User: The target is the YEATS domain of the Yarrowia lipolytica protein AF-9 homolog.

Target sequence: MAAGASLKRIKEASPTPETNHELGFIKKVVFKLHDTYANSTRTIEEPPFEVTETGWGEFEISIRIFFPTEMGEKNILLYHHLKLHPYKKDNIPAQIGAPGGAPNANEDEENTNVPQPVDSYVYDELVFNEPSEQMFELLTSR

Starting minibinder: GDLDDDGVRRFRAGVVPEALPARDDDGREQTVSVLLTFSASNPRVAARVLREFRELTRRLRGATPREIRRAWARFMADVARRYDVDPRVLRLER

Modelled complex:
């Protein structure tokens, strides 16, 4: 390709949306947290579609995703299991699994006194066969 | 109460949507919307995973569903290995 020059001008002359994570095909996302949270229903109408909170246990977060009205699609409901503490298979290791506080932290060596991060990432697909022109533009714009 | 310092953690939970123009196995056009739902207690790991997710979707534009699934299976396996997280794959169709 006249790749360097032509490609750069095409990118510069076409100010596409800066990232695809800001696609316009989602109107809003509603997170429902456990009922013990104040204002447990959180509506996020712009990216990033996130909530930040504190918690102490595990529960399912309901995530309802709304599409722009012109797509004509029903909202969808997903459930995400929130787990804030690593799952342990054995709960009776003498002092091995949870040494209460004797060893000091050394961050260079996987310290057992430091709580391990608990992250969960779930991949989902929505497949739109033969998308309408309107849906295609919403999905590919930005 | 029912809160203690060891039991309380800060977390982010969210949805990262990406849309891919794609083709089915017969070459017909389809659009795949991929959603990564997440909860994360480590914001630096989350930022890297989400960035890599978005970059992968960008590289998969125009791919077939088989290519997309293969790439995502590999991505999730890499995430699980590198960051010691519990990735899962769930497919939803309309």
């Amino acid at each position: 390709m006249a790749a360097g020059a032509s490609l750069k001008r095409i990118k510069e002359a076409s100010p596409t949306p800066e990232t695809n994570h800001e696609l316009g095909f989602i109107k809003k996302v509603v997170f429902k947290l456990h009922d013990t949270y104040a204002n447990s229903t959180r509506t996020i109408e712009e990216p990033p579609f996130e909530v930040t909170e504190t918690g102490w246990g595990e529960f399912e977060i309901s995530i309802r995703i709304f599409f722009p009205t012109e797509m004509g699609e029903k909202n969808i409901l997903l459930y995400h299991h929130l787990k804030l503490h690593p799952y342990k298979k054995d709960n009776i290791p003498a002092q091995i699994g949870a040494p209460g506080g004797a060893p000091n932290a050394n961050e260079d060596e996987e310290n057992t006194n430091v709580p391990q991060p608990v992250d969960s990432y779930v991949y989902d697909e929505l497949v739109f066969n033969e998308p309408s022109e309107q849906m295609f533009e919403l999905l590919t714009s930005r | 109460g029912d809160l203690d310092d060891d039991g309380v953690r800060r977390f982010r939970a969210g949805v990262v949507p990406e849309a891919l123009p794609a083709r089915d196995d017969d070459g017909r056009e389809q659009t795949v919307s991929v959603l990564l739902t997440f909860s994360a207690s480590n914001p630096r790991v989350a930022a890297r995973v989400l960035r890599e997710f978005r970059e992968l979707t960008r590289r998969l534009r125009g791919a077939t569903p088989r290519e997309i699934r293969r790439a995502w299976a590999r991505f999730m396996a890499d995430v699980a290995r590198r960051y010691d997280v519990d990735p899962r794959v769930l497919r939803l169709e309309r």

Advisor: All structures and binding changes described here are computational predictions, not observations.

User: What happens on mutating the binder's valine 15 to glutamate and threonine 37 to methionine?

Advisor: The pair is predicted to weaken binding greatly. Val15 and Thr37 both touch target Ile63, and the mutant cannot be placed reliably. Charge and extra bulk probably suit this hydrophobic patch poorly, though their effects cannot be separated.

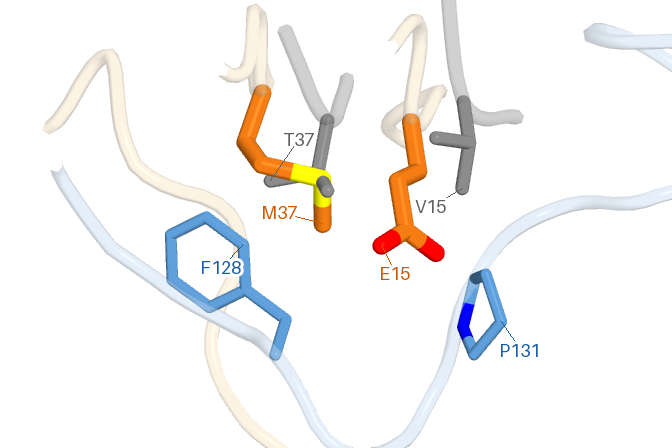
Valine 15 to glutamate and threonine 37 to methionine, overlaid with old side chains gray, new ones orange, and target Phe128 and Pro131 blue. The close-ups each come from a single predicted structure, whose polar contacts are dashed; some don't hold up in repeat predictions, and the text doesn't count them.

User: What about valine 45 to isoleucine with valine 85 to leucine?

Advisor: They are predicted to be tolerated, without benefit. Both longer side chains reach target Pro117, but position 85 gives up target Asp119. The starting design stays.

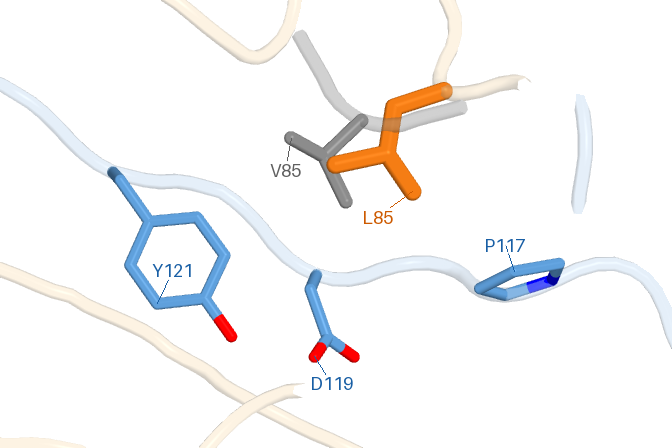
Valine 85 to leucine, with target Pro117, Asp119 and Tyr121.

User: And leucine 36 to phenylalanine?

Advisor: This mutant is about equal by the score. The ring lies against target Tyr121 and Tyr123, as leucine already does.

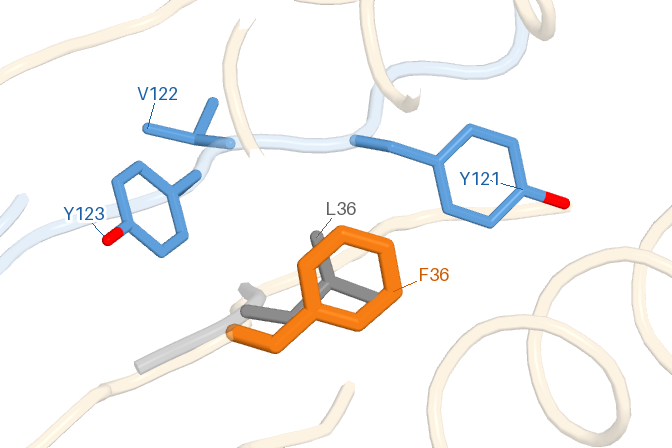
Leucine 36 to phenylalanine, beside target Tyr121 and Tyr123.

User: How do glutamate 18 to tyrosine and valine 49 to methionine fare?

Advisor: They are predicted to weaken binding. Tyr18 keeps target His21 and adds Asn20, while Met49 touches target Tyr121 just as valine does. Contacts with target Leu139 disappear elsewhere, but the cause is unclear.

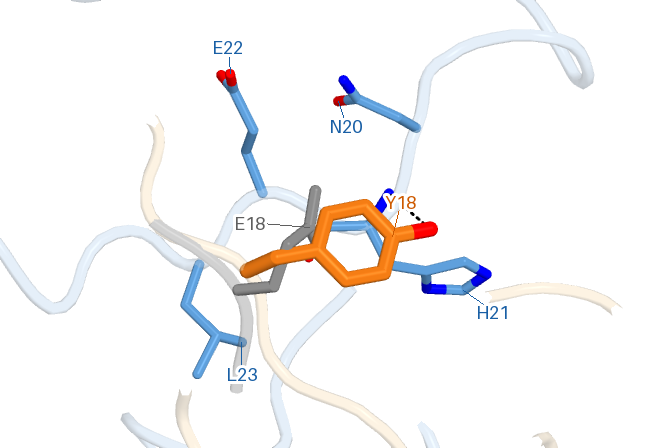
Glutamate 18 to tyrosine, near target Asn20 and His21.

User: What does leucine 3 to isoleucine do?

Advisor: Predicted binding hardly changes. This loop residue shifts from target Trp56 to Thr54, suggesting that its particular partner matters little.

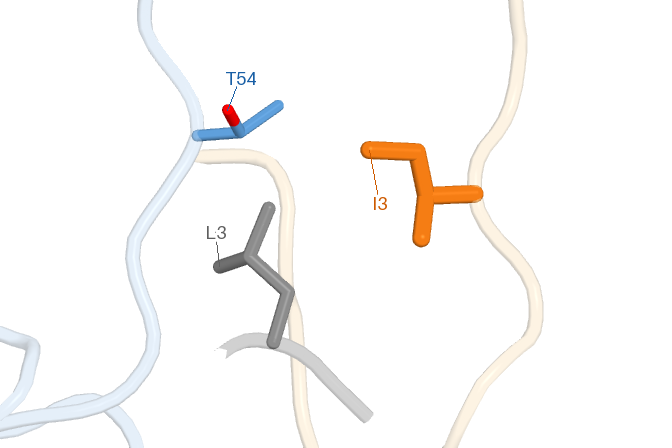
Leucine 3 to isoleucine, overlaid beside target Thr54.

User: And alanine 46 to threonine with leucine 92 to isoleucine?

Advisor: The pair is predicted to be neutral. Position 46 still only grazes the target. Ile92 keeps target Leu126 and adds Ile76 and Phe128, without evident reward.

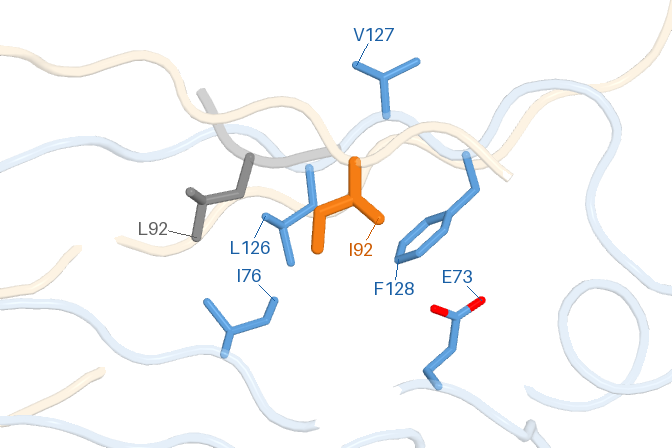
Leucine 92 to isoleucine, overlaid near target Ile76, Leu126 and Phe128.

User: What about leucine 3 to tryptophan and glycine 14 to serine?

Advisor: The mutant is level with the start by the score. Trp3 keeps target Trp56 and adds Gly57, and Ser14 supplies a hydrogen bond to the backbone of target Phe49. Contacts lost elsewhere may offset these gains.

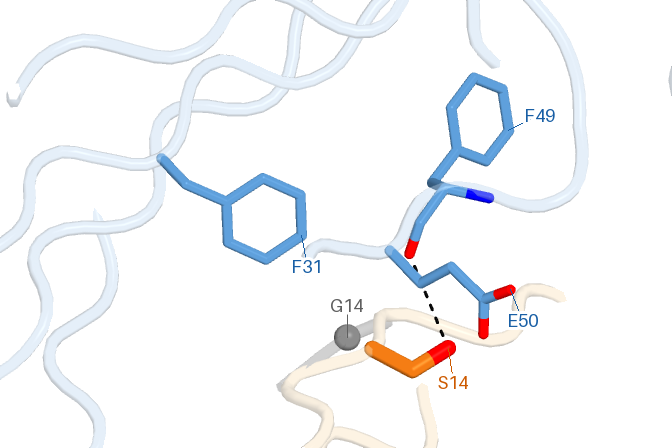
Glycine 14 to serine, with target Phe31, Phe49 and Glu50.

User: What follows from valine 8 to glutamate and arginine 91 to proline?

Advisor: They are predicted to be severely damaging. Originally Val8 touches target Thr54 and Arg91 forms a salt bridge with target Glu125; the mutant has no dependable bound structure. Proline removes the charge and may disrupt the adjoining strand pairing, but it is not tested alone.

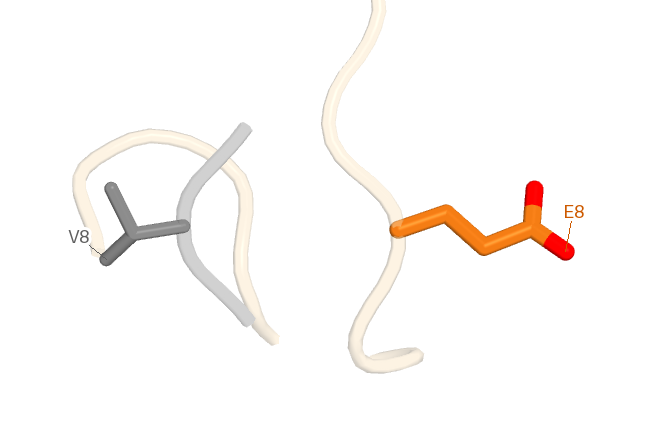
Valine 8 to glutamate in overlay, with no target residue near enough to draw.

User: And arginine 28 to histidine with phenylalanine 38 to asparagine?

Advisor: This mutant is inferior by the score. His28 meets target Glu130 more closely than arginine does, while Asn38 keeps target Tyr121 but loses Glu50. Removing an aromatic surface from the binding strand may be the cost.

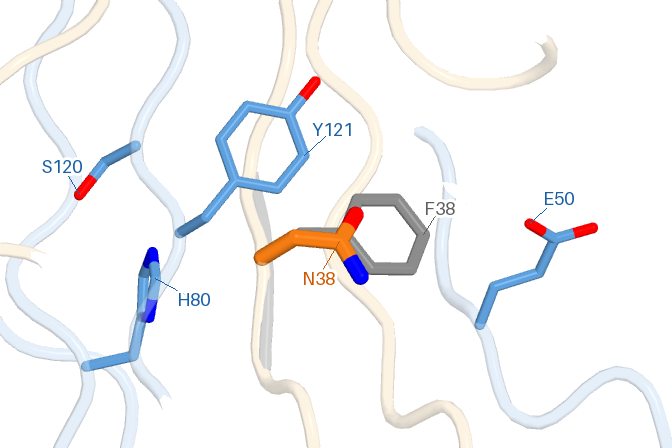
Phenylalanine 38 to asparagine, near target Glu50, His80 and Tyr121.

User: How does leucine 36 to methionine compare?

Advisor: It is predicted to be tolerated, with no gain. Met36 holds target Tyr121 but lets go of Tyr123. This position seems to accept several hydrophobic shapes.

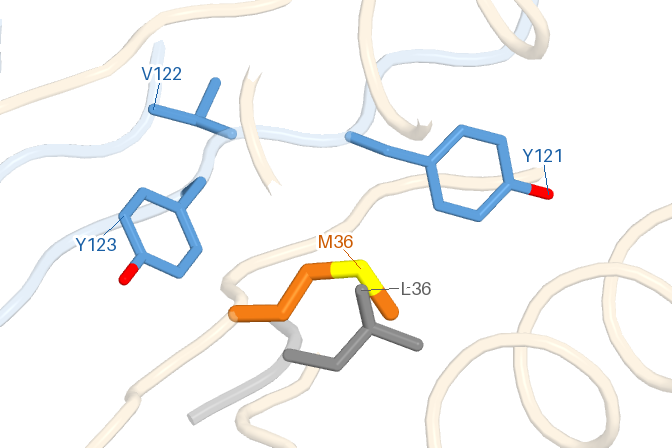
Leucine 36 to methionine, beside target Tyr121 and Tyr123.

User: What about alanine 40 to phenylalanine and valine 89 to methionine?

Advisor: Together they are predicted to weaken binding. Phe40 touches target Asp119, as alanine does, while position 89 leaves target Tyr123 for His81 and Ser120. Losing the strand-favoring valine may shift this segment. The start remains the best design so far.

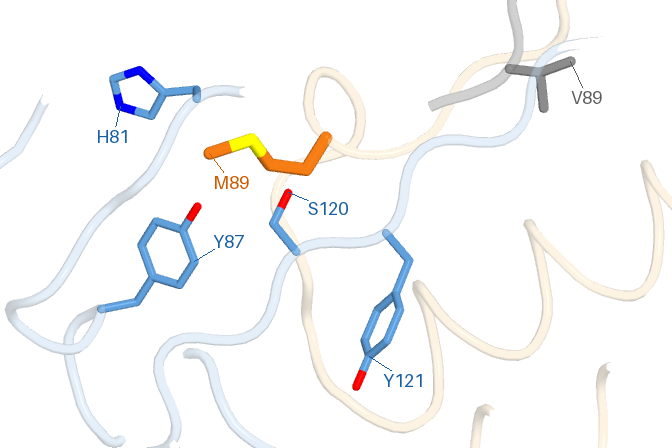
Valine 89 to methionine, overlaid near target His81 and Ser120.

User: And phenylalanine 75 to tryptophan with arginine 88 to aspartate?

Advisor: The result is essentially a tie by the score. Neither ring at position 75 consistently reaches the target. Asp88 preserves the contact with target Val122 and adds a backbone hydrogen bond to Tyr123, so arginine appears dispensable here.

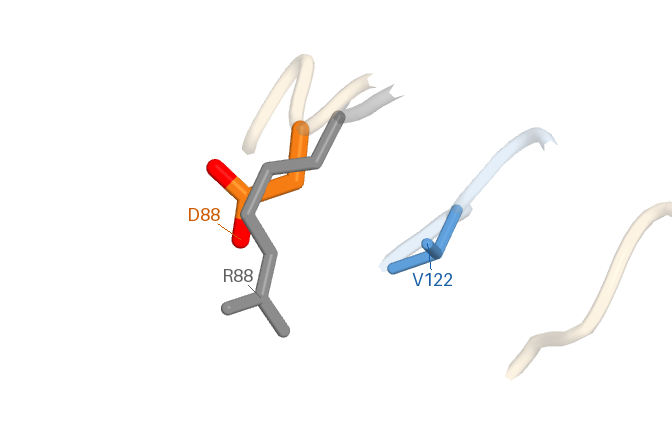
Arginine 88 to aspartate, overlaid beside target Val122.

User: What do valine 49 to phenylalanine and leucine 92 to arginine do?

Advisor: They are predicted to strengthen binding, and both carry forward. Position 49 still rests on target Tyr121. Arg92 keeps target Leu126, adds Ile76 and forms backbone hydrogen bonds with Glu125 and Val127. Extended strand pairing may explain the gain, although those bonds do not use arginine's charge.

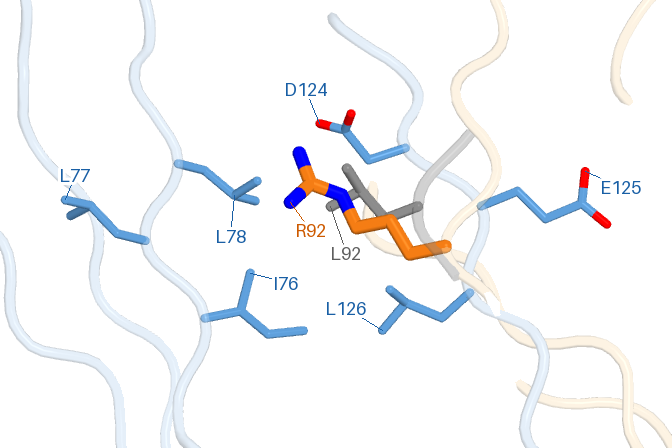
Leucine 92 to arginine, with target Ile76, Glu125 and Leu126.

User: What about aspartate 84 to glycine with arginine 92 to leucine?

Advisor: By the score, this is inferior to the best design so far and is not kept. Gly84 loses a salt bridge to target Lys83 and a backbone bond to Asp119. Leu92 touches target Leu78 but loses the backbone pairing. Either loss could matter.

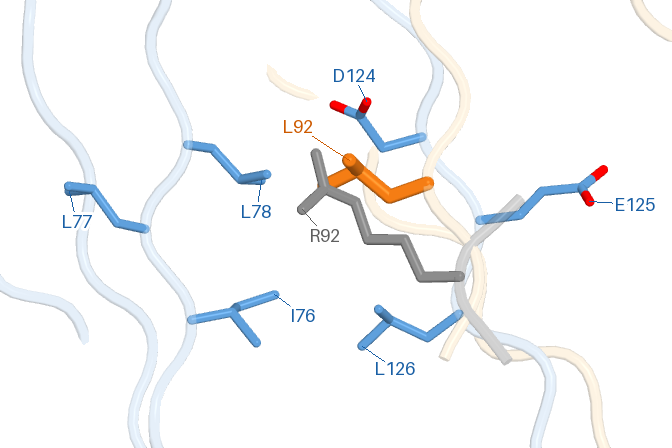
Arginine 92 to leucine, near target Ile76, Leu78 and Leu126.

User: And valine 8 to glutamate with serine 33 to isoleucine?

Advisor: The pair is predicted to be slightly advantageous and becomes the best design so far. Ile33 retains serine's backbone bond to target Leu126 and contact with Phe128, while reaching Phe25 and Leu139. These nonpolar neighbors plausibly prefer isoleucine to a small hydroxyl group. Glu8 gives up target Thr54 and only brushes Gly55 and Trp56. Its acceptance here points toward Pro91 as the earlier problem.

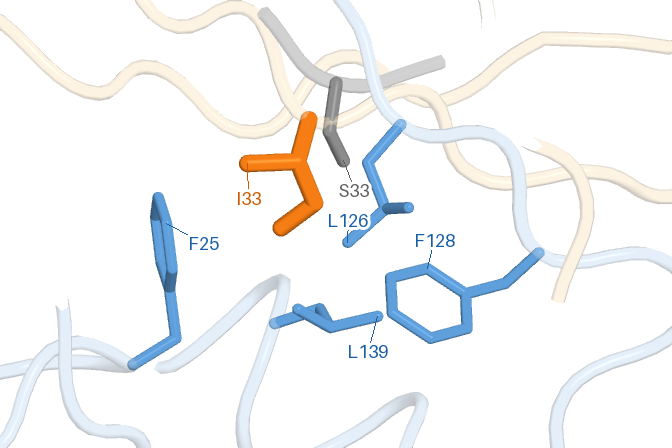
Serine 33 to isoleucine, among target Phe25, Leu126, Phe128 and Leu139.

User: How do glutamate 29 to arginine and arginine 92 to leucine fare?

Advisor: They are predicted to leave binding about unchanged and are not kept. Arg29 retains the backbone bond to target Glu130, adding a salt bridge to Glu133 and contact with Phe136. Leu92 loses packing against target Ile76 and Leu126, so the effects may cancel. Its backbone pairs with target Glu125 and Val127, showing that this pairing does not require arginine.

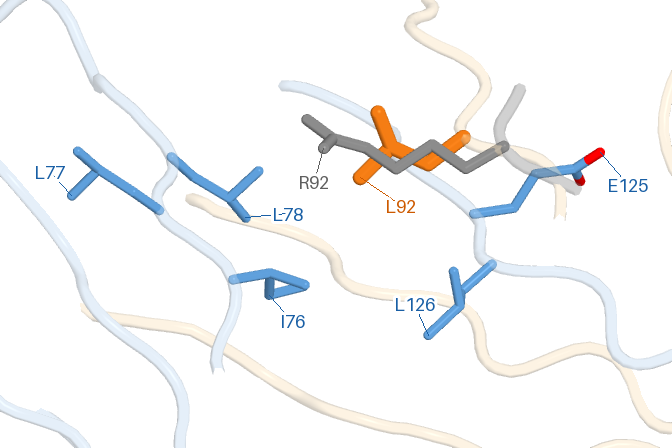
Arginine 92 to leucine, beside target Ile76, Glu125 and Leu126.

User: What about glutamate 29 to arginine with glutamine 30 to isoleucine?

Advisor: This mutant is slightly superior by the score, and both mutations carry forward. Arg29 again reaches target Glu133 and Phe136, placing a positive charge by an acidic patch. Ile30 trades a hydrogen bond to target Asn129 for packing against Val127 and Asn129. Either mutation may contribute.

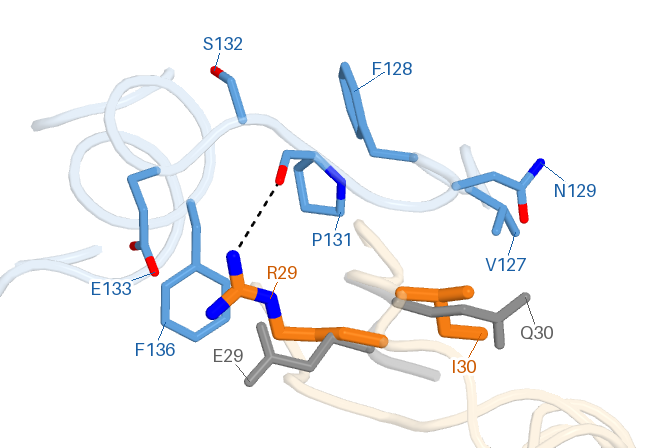
Glutamate 29 to arginine and glutamine 30 to isoleucine, with target Val127, Asn129, Glu133 and Phe136.

User: What happens with leucine 35 to histidine and serine 41 to asparagine?

Advisor: They are predicted to be damaging and are dropped. His35 keeps the backbone bond to target Asp124 but puts a polar ring against Ile65 and Leu78, which probably prefer leucine. Asn41 keeps its backbone bond to target Asp119 and adds Val118; its share of the effect is unknown.

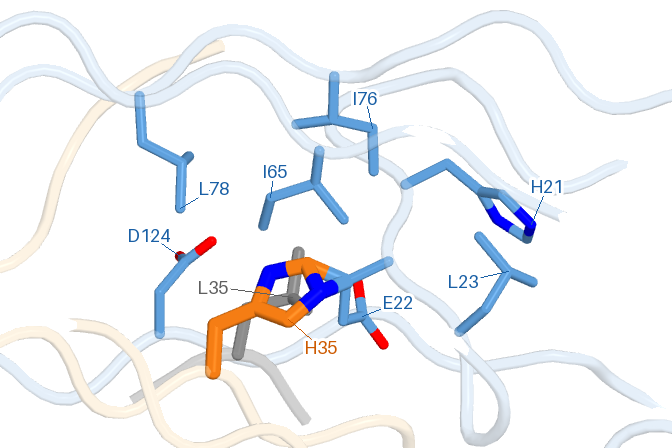
Leucine 35 to histidine, near target Ile65, Leu78 and Asp124.

User: And phenylalanine 49 to valine?

Advisor: This reversion is predicted to strengthen binding and is kept. Both residues touch target Tyr121, but with valine, binder Phe53 and Met76 gain contact with target Tyr123. The smaller side chain may let the helices settle closer. It also suggests that Arg92 drove the earlier gain it shared with binder Phe49.

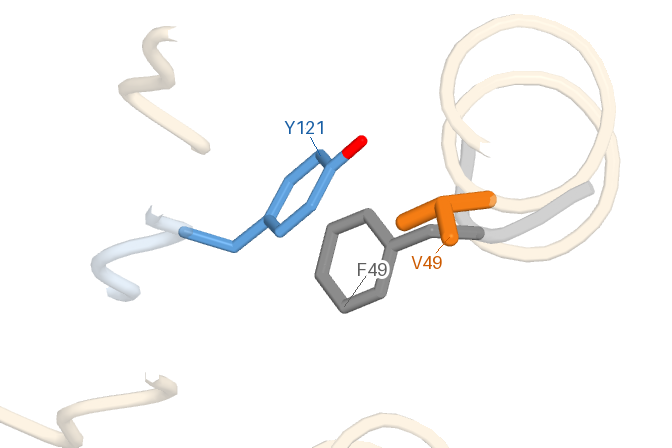
Phenylalanine 49 to valine, beside target Tyr121.

User: Which design is best overall?

Advisor: The valine revertant, which is far superior to the start by the score. It differs by Glu8, Arg29, Ile30, Ile33 and Arg92.

Final sequence: GDLDDDGERRFRAGVVPEALPARDDDGRRITVIVLLTFSASNPRVAARVLREFRELTRRLRGATPREIRRAWARFMADVARRYDVDPRVLRRER

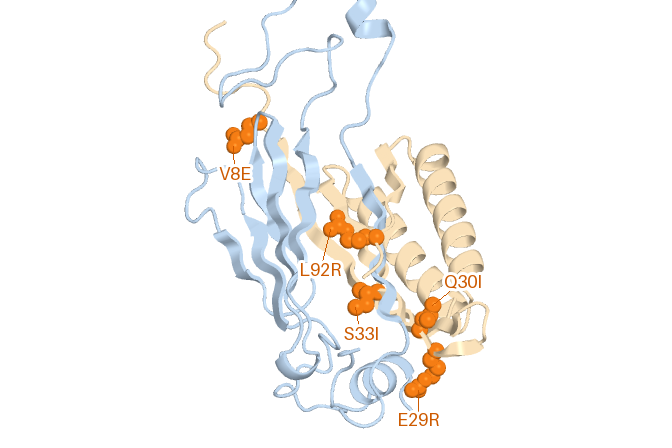
The final complex, with the target pale blue, the binder pale orange and side chains that differ from the start as orange spheres.

User: What does this target want from a binder?

Advisor: The predictions favor backbone pairing along binder positions 9 to 15, 29 to 39 and 86 to 94, supported by hydrophobic side chains at 11, 15, 33, 35 and 38. They favor a compact valine at 49 against target Tyr121 and, less certainly, binder Ile30, Arg92 and Arg29, the last near target Glu133. Binder positions 3 and 36 are permissive. Paired mutations argue against charge at 15, bulk at 37, polar residues at 35 or 38, glycine at 84, methionine at 89 and proline at 91.